The target is a DUF3240 domain-containing protein from Colwellia, perhaps only one domain of it.

Target sequence: MPEQVIFTLNVPTELKDDVIDNLITFTSITGFNLKKINGYSKEHSQFDIAEQVAGYRAIYQIEVLIALKEVQHLKASLNPICQPAKLKYWLTPVIESAHF

The binder is a nanobody, a single antibody domain that reaches its target mostly through three loops, CDR1 to CDR3.

Starting design: QVQLQESGGGLVQAGGSLRLSCAASGSISILSKVDWDRQAPGKQRELVATISIGRRIKYADSVKGRFTISRDNAKNTVYLQMNSLKPEDTAVYYCNALRIGPGDPRYRYWGQGTQVTVSS

Co-folded model of the target and the binder:
Amino acid sequence: MPEQVIFTLNVPTELKDDVIDNLITFTSITGFNLKKINGYSKEHSQFDIAEQVAGYRAIYQIEVLIALKEVQHLKASLNPICQPAKLKYWLTPVIESAHF
Amino acid sequence: QVQLQESGGGLVQAGGSLRLSCAASGSISILSKVDWDRQAPGKQRELVATISIGRRIKYADSVKGRFTISRDNAKNTVYLQMNSLKPEDTAVYYCNALRIGPGDPRYRYWGQGTQVTVSS
């Protein structure tokens, strides 16, 4: 089992700042990365007219380097923001993380 | 599925205060944000204040420092405390809410509005 993982979370635009605020106050991490991405879907029924024309929806992806043992605490802190929309996350094992 | 009902409007003298309530028929803890908008006669509807599920708050510049938005999840109600009211605050005030469901569908809910009239 890895000691550290990357916790990756896809976040709708409307929830992005709430998630960022949560991560800024979370004590078991030193930082995180934020990327704006285009979310392509084979199903466009939830897209508005502008999104249907473009073929994608702007969303954000957040990556957090975190100790595996702390992941459940991070999830618990995010749950009030993320659970109602059942936001997708995944964990990527990290072989090594260090500073030069 | 969620119904919103505004209350607390009325007639008030300039400088006075009112507290508006937006009561939801279901849990507000699932609402990604709740907005208060207003519309004066002959004018476009404008955003007054917003409060998010993570309790982030924004105000229109015209009300900043005078109005306070808050939410009470136990009562399923969002409040707008309006202090130092001016005649230009006269409008119908509406609450509306956004829910983001699983798989990213977006649902909007609207109240019917409550009249606020500020006399000079």
């Amino acid at each position: 089992m890895p000691e550290q993982v990357i916790f990756t979370l896809n976040v709708p635009t409307e929830l992005k700042d709430d998630v960022i605020d949560n991560l800024i106050t979370f004590t078991s991490i030193t930082g995180f990365n934020l990327k704006k991405i285009n979310g392509y879907s084979k199903e466009h029924s939830q897209f508005d007219i502008a999104e249907q024309v473009a073929g994608y929806r702007a969303i954000y992806q957040i990556e957090v380097l975190i100790a595996l043992k702390e992941v459940q605490h991070l999830k618990a802190s995010l749950n009030p923001i993320c659970q109602p929309a059942k936001l997708k996350y995944w964990l990527t094992p990290v072989i090594e993380s260090a500073h030069f | 599925q969620v119904q919103l009902q505004e209350s607390g409007g009325g007639l008030v003298q300039a400088g006075g205060s009112l507290r508006l309530s937006c009561a939801a028929s279901g849990s507000i803890s699932i609402l990604s944000k709740v907005d208060w908008d207003r519309q004066a006669p002959g004018k476009q509807r404008e955003l007054v204040a917003t409060i998010s599920i993570g309790r982030r708050i924004k105000y229109a510049d015209s009300v900043k420092g005078r109005f306070t938005i808050s939410r009470d999840n136990a009562k399923n109600t969002v409040y707008l405390q309006m202090n130092s009211l001016k005649p230009e605050d006269t409008a119908v005030y509406y609450c509306n809410a956004l829910r983001i469901g699983p798989g990213d569908p977006r649902y909007r809910y609207w109240g019917q509005g409550t009249q606020v009239t500020v006399s000079s």

Residues are numbered sequentially along each chain, not by an antibody scheme. Structures and outcomes alike are computed, not measured: a model predicts each complex, and each effect comes from comparing the predicted interfaces.

In the starting model, CDR1 places I30 against target P84. In CDR2, S52 hydrogen-bonds to target D18, as does the backbone of G54; I53 rests on I81, and R56 lies along D17, D18 and D21, with a salt bridge to D21. CDR3 does the most. L98 sits on E14, I100 nestles among P12, E14, L15 and A85, P102 meets K86, and P105 meets Q46. D104 pairs with target R57 by charge and by a backbone hydrogen bond. R106 forms a salt bridge with E14, though it also lies near the like-charged R57.

### L98I with R106A

This mutant changes two CDR3 residues. L98 sits on target E14; R106 touches E14 and R57 and holds the salt bridge to E14. What is the expected binding outcome relative to the starting design?

Likely impaired, and by a large margin, so the start remains the best design so far. The model finds no dependable arrangement, so there are no new contacts to read. Alanine has no charge to offer E14, which may be part of the reason, but the two mutations are not separated.

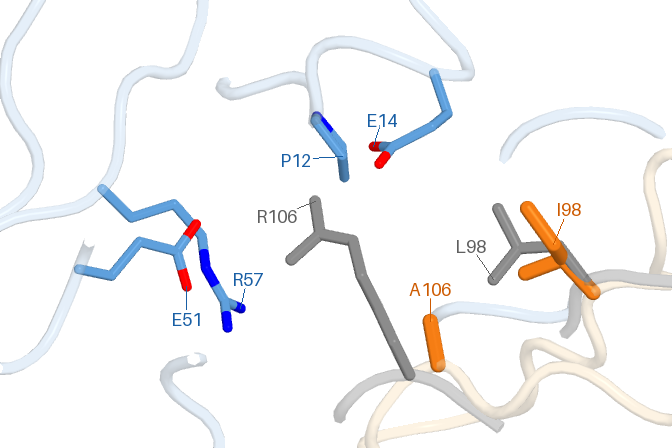
L98I and R106A laid onto the earlier pose near target E14, E51 and R57, with old side chains gray, new ones orange and target residues blue. These views use one predicted model apiece and draw its polar contacts as dashes; the discussion ignores those that don't recur across predictions.

### S52G with G103T

S52, in CDR2, hydrogen-bonds to target D18. G103, in CDR3, only grazes Q46 and A85. Is the target bound less tightly after both mutations?

Yes, much less tightly, by prediction, and the best design so far is unchanged. No trustworthy pose emerges. Glycine has no side chain to replace serine's polar group, and threonine adds bulk where there was none. Either could matter.

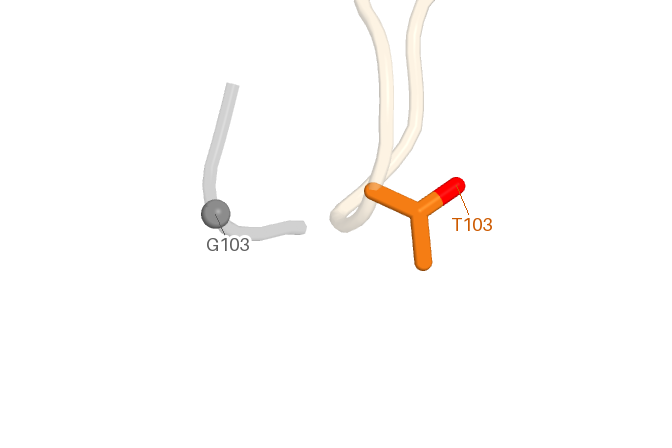
G103T laid onto the earlier pose, with no target residue close enough to be drawn.

### G54S with R106Y

G54 contributes a backbone hydrogen bond to target D18, and R106 the salt bridge to E14. The mutant gives G54 a small polar side chain and swaps R106 for an aromatic one. Is binding lost?

The prediction is a steep decline, and the start is kept. The model cannot place this mutant with confidence. Tyrosine lacks arginine's positive charge, a plausible cost beside E14, but G54S may share the blame.

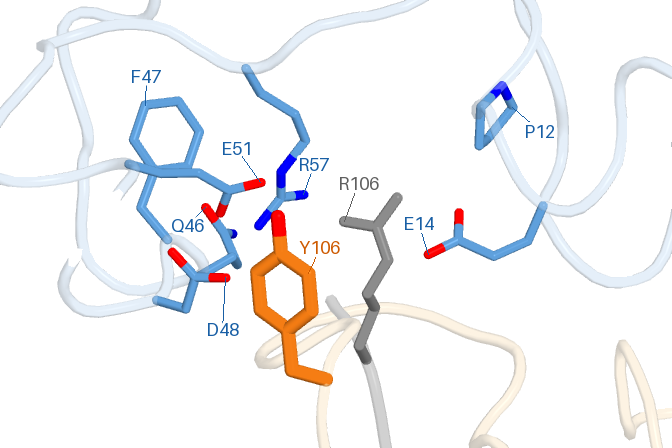
R106Y laid onto the earlier pose, near target E14, E51 and R57.

### S32R

S32, in CDR1, lies at the edge of the contact, just brushing target L15 and D18. The mutation replaces a small side chain with a long, charged one. What binding is expected relative to the best design so far?

Likely far weaker, so S32 stays. The pose is no longer reliable. A probable reason is that arginine brings bulk and charge close to nonpolar residues such as L15, and the acidic D18 nearby does not make up for it.

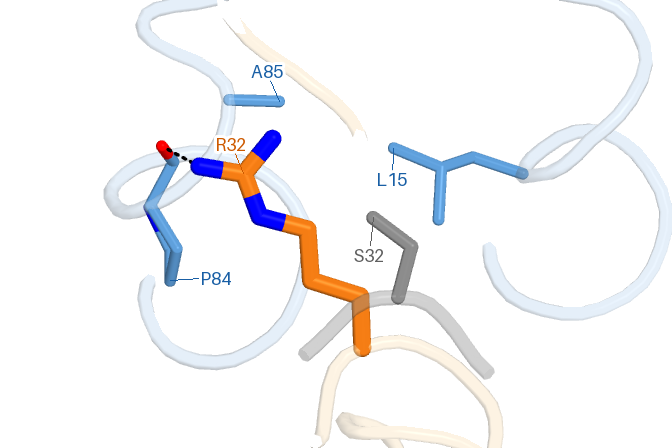
S32R beside target L15, P84 and A85.

### I100T

I100 sits in the middle of the CDR3 contact, touching target P12, E14, L15 and A85. Threonine is similar in shape but more polar. Will the target be held less tightly?

Yes, far less tightly, according to the model, and I100 stays. No clear pose survives. The likely reason is that a polar group replaces greasy surface against P12, L15 and A85.

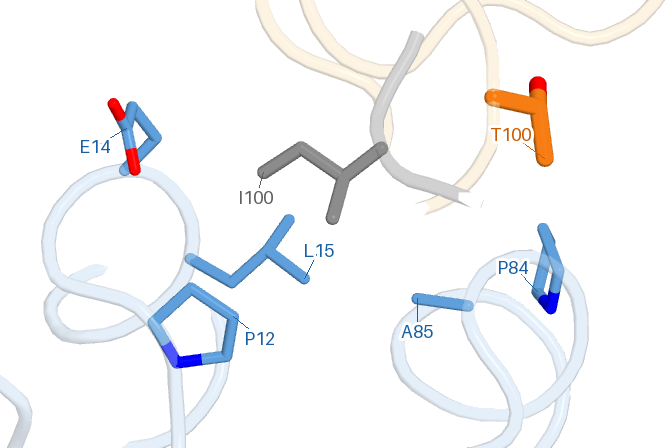
I100T laid onto the earlier pose, among target P12, E14, L15 and A85.

### G103P

G103 makes only faint contact with target Q46 and A85. Here it becomes proline, with nothing else altered. Does binding survive?

Apparently not: a large drop is predicted, and G103 is kept. The model offers no firm placement. With so little contact to lose, the problem may lie in the loop itself, since proline is much stiffer than glycine.

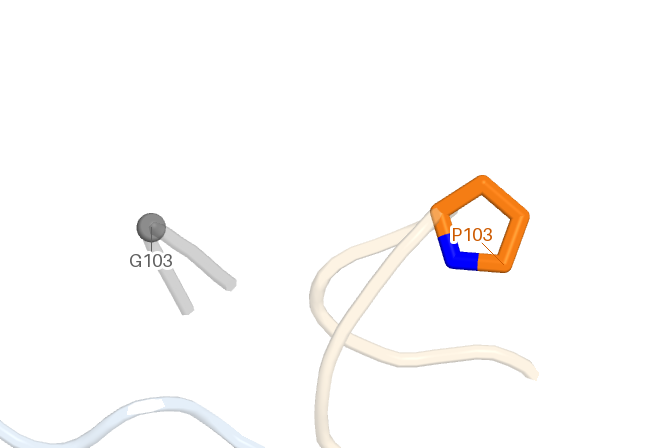
G103P laid onto the earlier pose, with no target residue near enough to be drawn.

### S52D

S52 hydrogen-bonds to target D18. Aspartate is also polar, but carries a negative charge. How should this mutant bind relative to the best design so far?

It is likely much impaired, and S52 stays. The predicted complex loses its definition. The simplest inference is repulsion, since the mutation sets one acid against another.

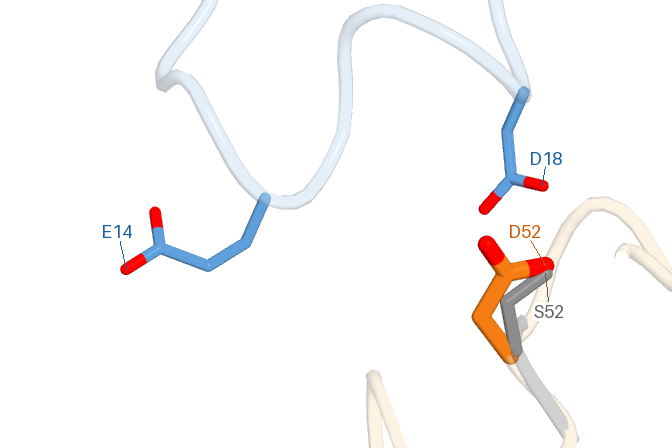
S52D laid onto the earlier pose, facing target D18 with E14 nearby.

### R56F

R56, in CDR2, lies along target D17, D18 and D21 and forms a salt bridge with D21. Phenylalanine keeps the bulk but drops the charge. Is the target bound less tightly?

Yes, less tightly, the model predicts, though the loss is not among the largest. R56 is retained. The pose becomes uncertain, and the likely reason is that an aromatic ring cannot answer the negative charge of three aspartates.

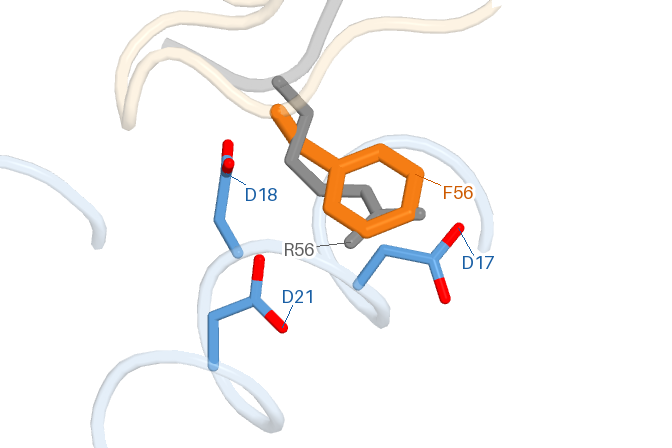
R56F near target D17, D18 and D21.

### G54L with R106F

G54's backbone hydrogen-bonds to target D18; R106 pairs with E14. Both positions now receive nonpolar side chains. Is binding lost?

It is predicted to fall sharply, so neither mutation is kept. No convincing pose appears. Phenylalanine, being uncharged, cannot replace the salt bridge to E14, but the added bulk of G54L could be just as much to blame.

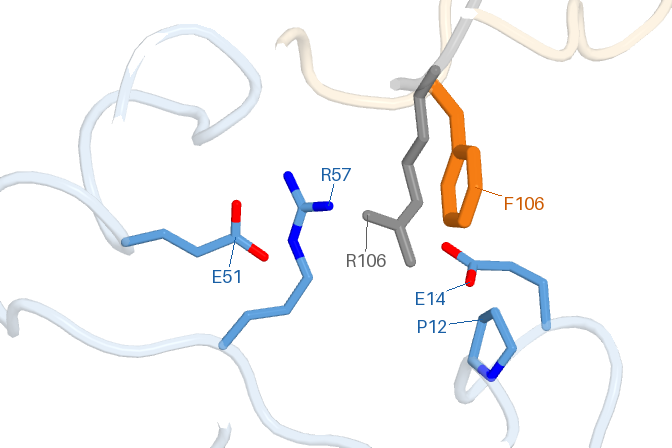
R106F laid onto the earlier pose, near target P12, E14, E51 and R57.

### P102D with D104F

P102 rests on target K86. D104 meets R57 through contact, a salt bridge and a backbone hydrogen bond. The mutant puts an acid at 102 and removes one at 104. What is the expected outcome relative to the best design so far?

Likely improved, so both mutations carry forward. D102 still rests on K86. F104 keeps the backbone hydrogen bond to R57 and now covers V11, P12, I59 and L87, while R106 adds a salt bridge to E51. I100 loses P12 and L15. An aromatic ring suits that nonpolar patch, which may outweigh the lost D104 salt bridge, but the pair is not separated.

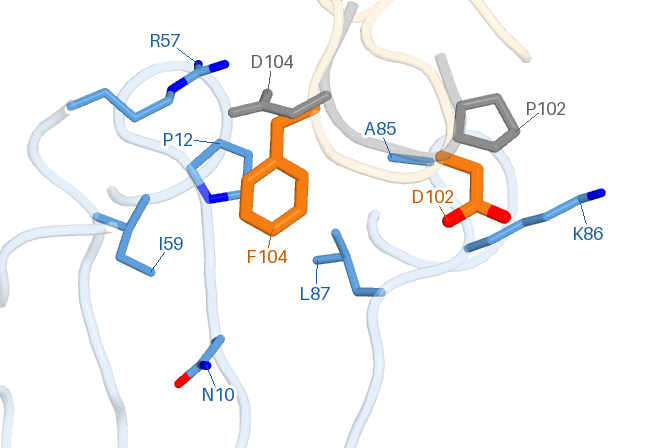
P102D and D104F near target P12, R57, I59, K86 and L87.

### R106T

R106 now forms salt bridges with both E14 and E51 of the target, with R57 still close by. Threonine is shorter and uncharged. Will the target be held less tightly?

Yes, much less tightly, by prediction, and R106 stays. T106 just skims E14, Q46 and R57. I53 gains P84, and I100 regains P12 and L15, yet these do not rescue the mutant. Losing the positive charge between two acids is the likely cause.

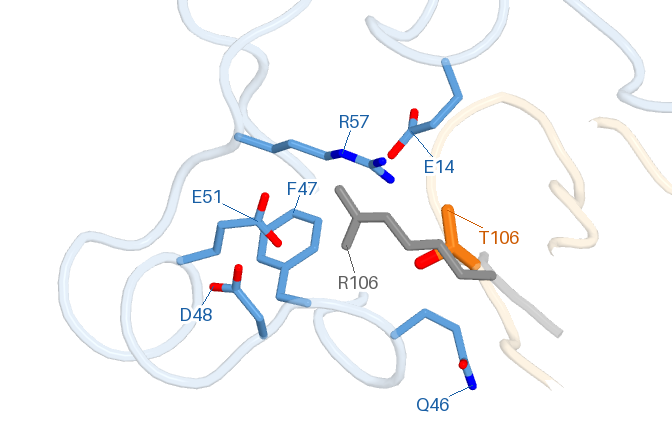
R106T near target E14, Q46, E51 and R57.

### S32A with D102P

S32 only brushes target L15 and D18. D102 rests on K86, and the mutation returns it to the original proline. Does binding hold up?

It is predicted to do better than hold: binding improves, and A32 and P102 join the best design so far. A32 touches the same residues as lightly as before, and P102 still meets K86. I100 recovers P12, F104 adds R57, and G103 gains a backbone hydrogen bond to R57. Alanine is less polar, which may suit the neighborhood of L15, but the gain cannot be assigned to either mutation.

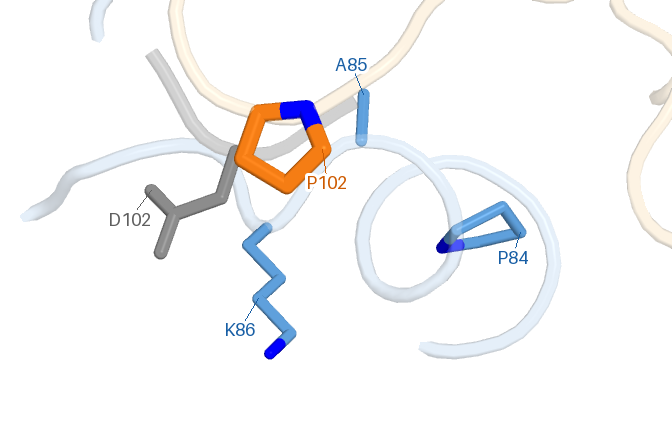
D102P beside target P84, A85 and K86.

### G54P with L98G

G54 holds its backbone hydrogen bond to target D18, and L98 sits on E14. The mutant stiffens one position and strips the side chain from the other. What binding is expected?

Likely far weaker, and both original residues stay. The model gives no settled pose. Proline may disturb the backbone that reaches D18, and glycine leaves nothing to cover E14; which matters more is unknown.

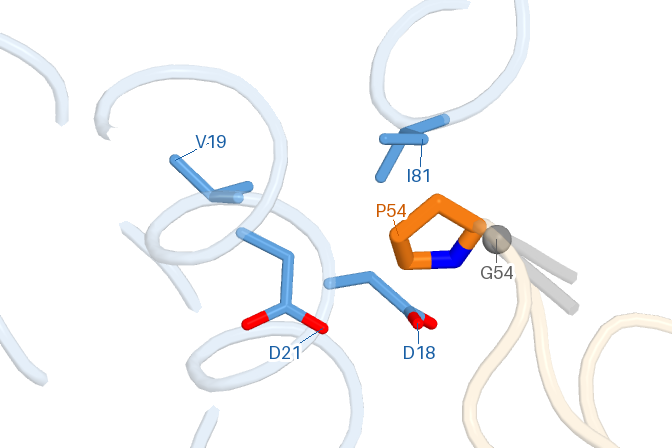
G54P laid onto the earlier pose, near target D18, D21 and I81.

### I100K with F104Y

I100 touches target P12, E14 and A85. F104 covers V11, P12, R57, I59 and L87. One mutation brings in a charge, the other a hydroxyl group. Is the target bound less tightly?

Yes, by a wide margin in the model's estimate, and I100 and F104 remain. The pose is not dependable. Both mutations add polarity to largely nonpolar contacts, a reasonable suspicion, though their effects are not separated.

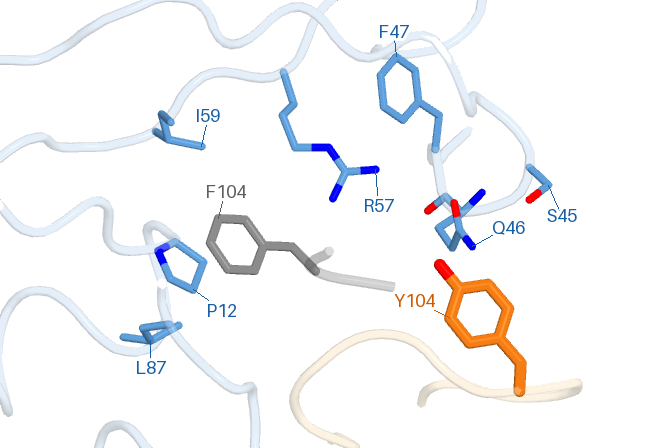
F104Y laid onto the earlier pose, near target P12, R57, I59 and L87.

### I100V with R106K

Both mutations are conservative. I100 touches target P12, E14 and A85; R106 has salt bridges to E14 and E51. Is binding lost?

No, it is predicted to be about the same, so the best design so far is left as it was. V100 keeps E14 but gives up P12 and A85, while P102 picks up A85. K106 pairs with E14, D48 and E51. The pair preserves a nonpolar side chain at 100 and a positive charge at 106, which probably explains the tolerance.

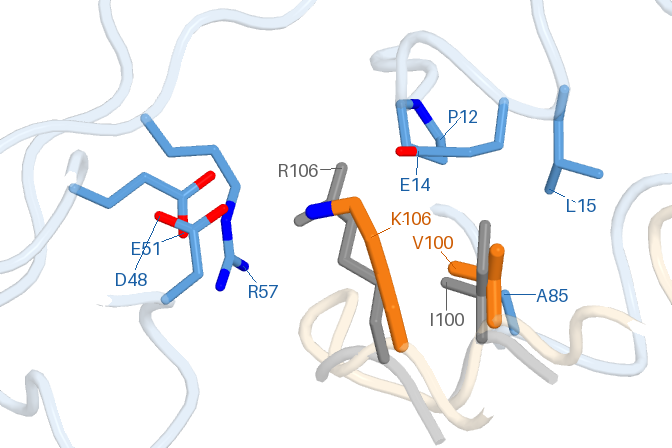
I100V and R106K near target E14, D48, E51 and A85.

### I30V

I30, in CDR1, rests on target P84. Valine is slightly smaller and equally nonpolar. How is this mutant expected to compare?

It is likely comparable, and I30 is kept. V30 still rests on P84, so the small loss of size seems not to matter.

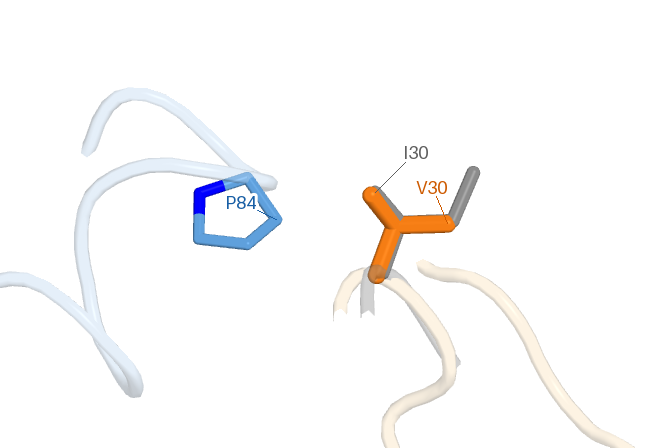
I30V against target P84.

### I30F with I53L

I30 rests on target P84 and I53 on I81. Both mutations stay nonpolar but change size or shape. Will the target be bound less tightly?

Yes, far less tightly, the prediction says, and both isoleucines stay. F30 still meets P84, but L53 has only loose contact with I81 and its neighbors. The poorer fit at 53 may contribute, though the contacts do not fully explain so large a loss.

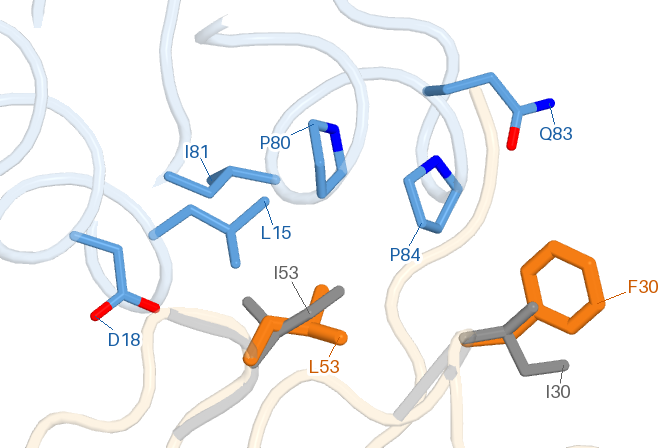
I30F and I53L near target P80, I81 and P84.

### I30V with G101R

I30V returns, joined by a mutation at G101, a CDR3 residue that just grazes target A85. Does binding hold?

A decline is predicted, plain but not among the largest, and neither mutation is kept. V30 stays on P84, while R101 finds no lasting partner on the target. The backbone bond from G103 to R57 disappears, and F104 loses P12 and R57, despite new contacts from K33, I100 and P102. I30V alone was neutral, so suspicion falls on G101R, whose bulk may disturb the loop.

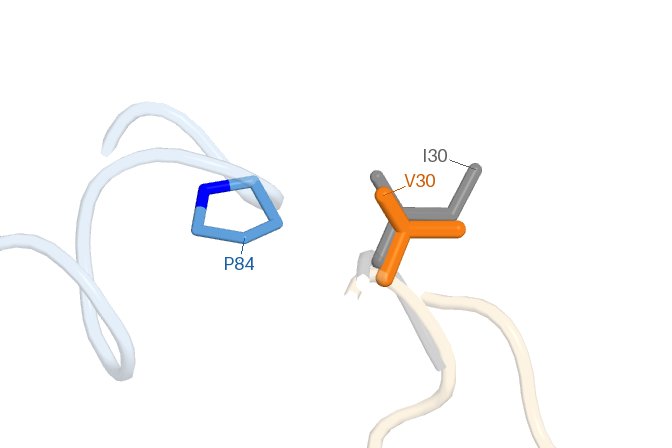
I30V, one of this mutant's two mutations, against target P84.

### P105K

P105 rests on target Q46. Lysine is longer, flexible and charged. What is the expected outcome relative to the best design so far?

Likely improved, so K105 is carried forward. It still rests on Q46, and I100 regains L15. A polar side chain may suit the polar Q46, but so small a change in contacts explains little of the gain.

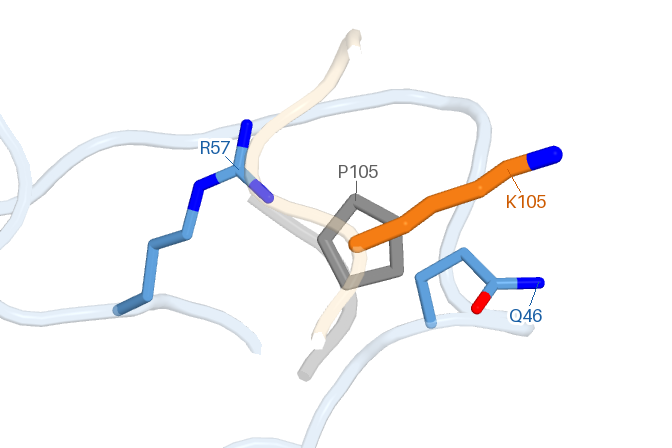
P105K near target Q46 and R57.

### Where the design ends up

The best design overall carries S32A, D104F and P105K, and its predicted binding is far better than the start's.

Final design: QVQLQESGGGLVQAGGSLRLSCAASGSISILAKVDWDRQAPGKQRELVATISIGRRIKYADSVKGRFTISRDNAKNTVYLQMNSLKPEDTAVYYCNALRIGPGFKRYRYWGQGTQVTVSS

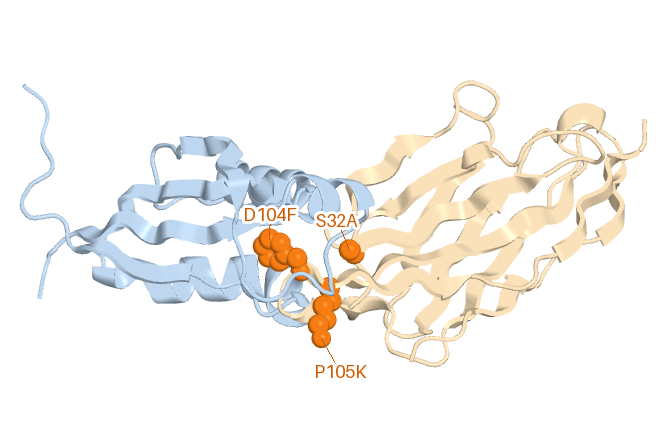
The whole final complex, target pale blue and binder pale orange, with the side chains that differ from the start as orange spheres.

### What this target wants from a binder

The predictions favor matching the target's acids with positive charge. R106 faces E14, and every uncharged replacement tried there did far worse, though only threonine was tested alone; lysine was tolerated alongside I100V. R56 serves D17, D18 and D21 in the same way. At 52, near D18, serine is favored and an acid is best avoided.

The nonpolar patch asks for greasy side chains. Position 100 favors isoleucine, with valine apparently acceptable and threonine poor. Position 104 seems to favor phenylalanine over V11, P12, I59 and L87, though it was only ever changed alongside another residue. Position 30 accepts isoleucine or valine against P84.

Some positions need restraint. Glycine is favored at 103, where proline did badly, and probably at 101. Position 32 should stay small, and arginine is best avoided there. G54, L98 and I53 are best left alone, with less certainty, since they changed only in pairs. Position 105 favors lysine over proline, for reasons the contacts leave mostly open.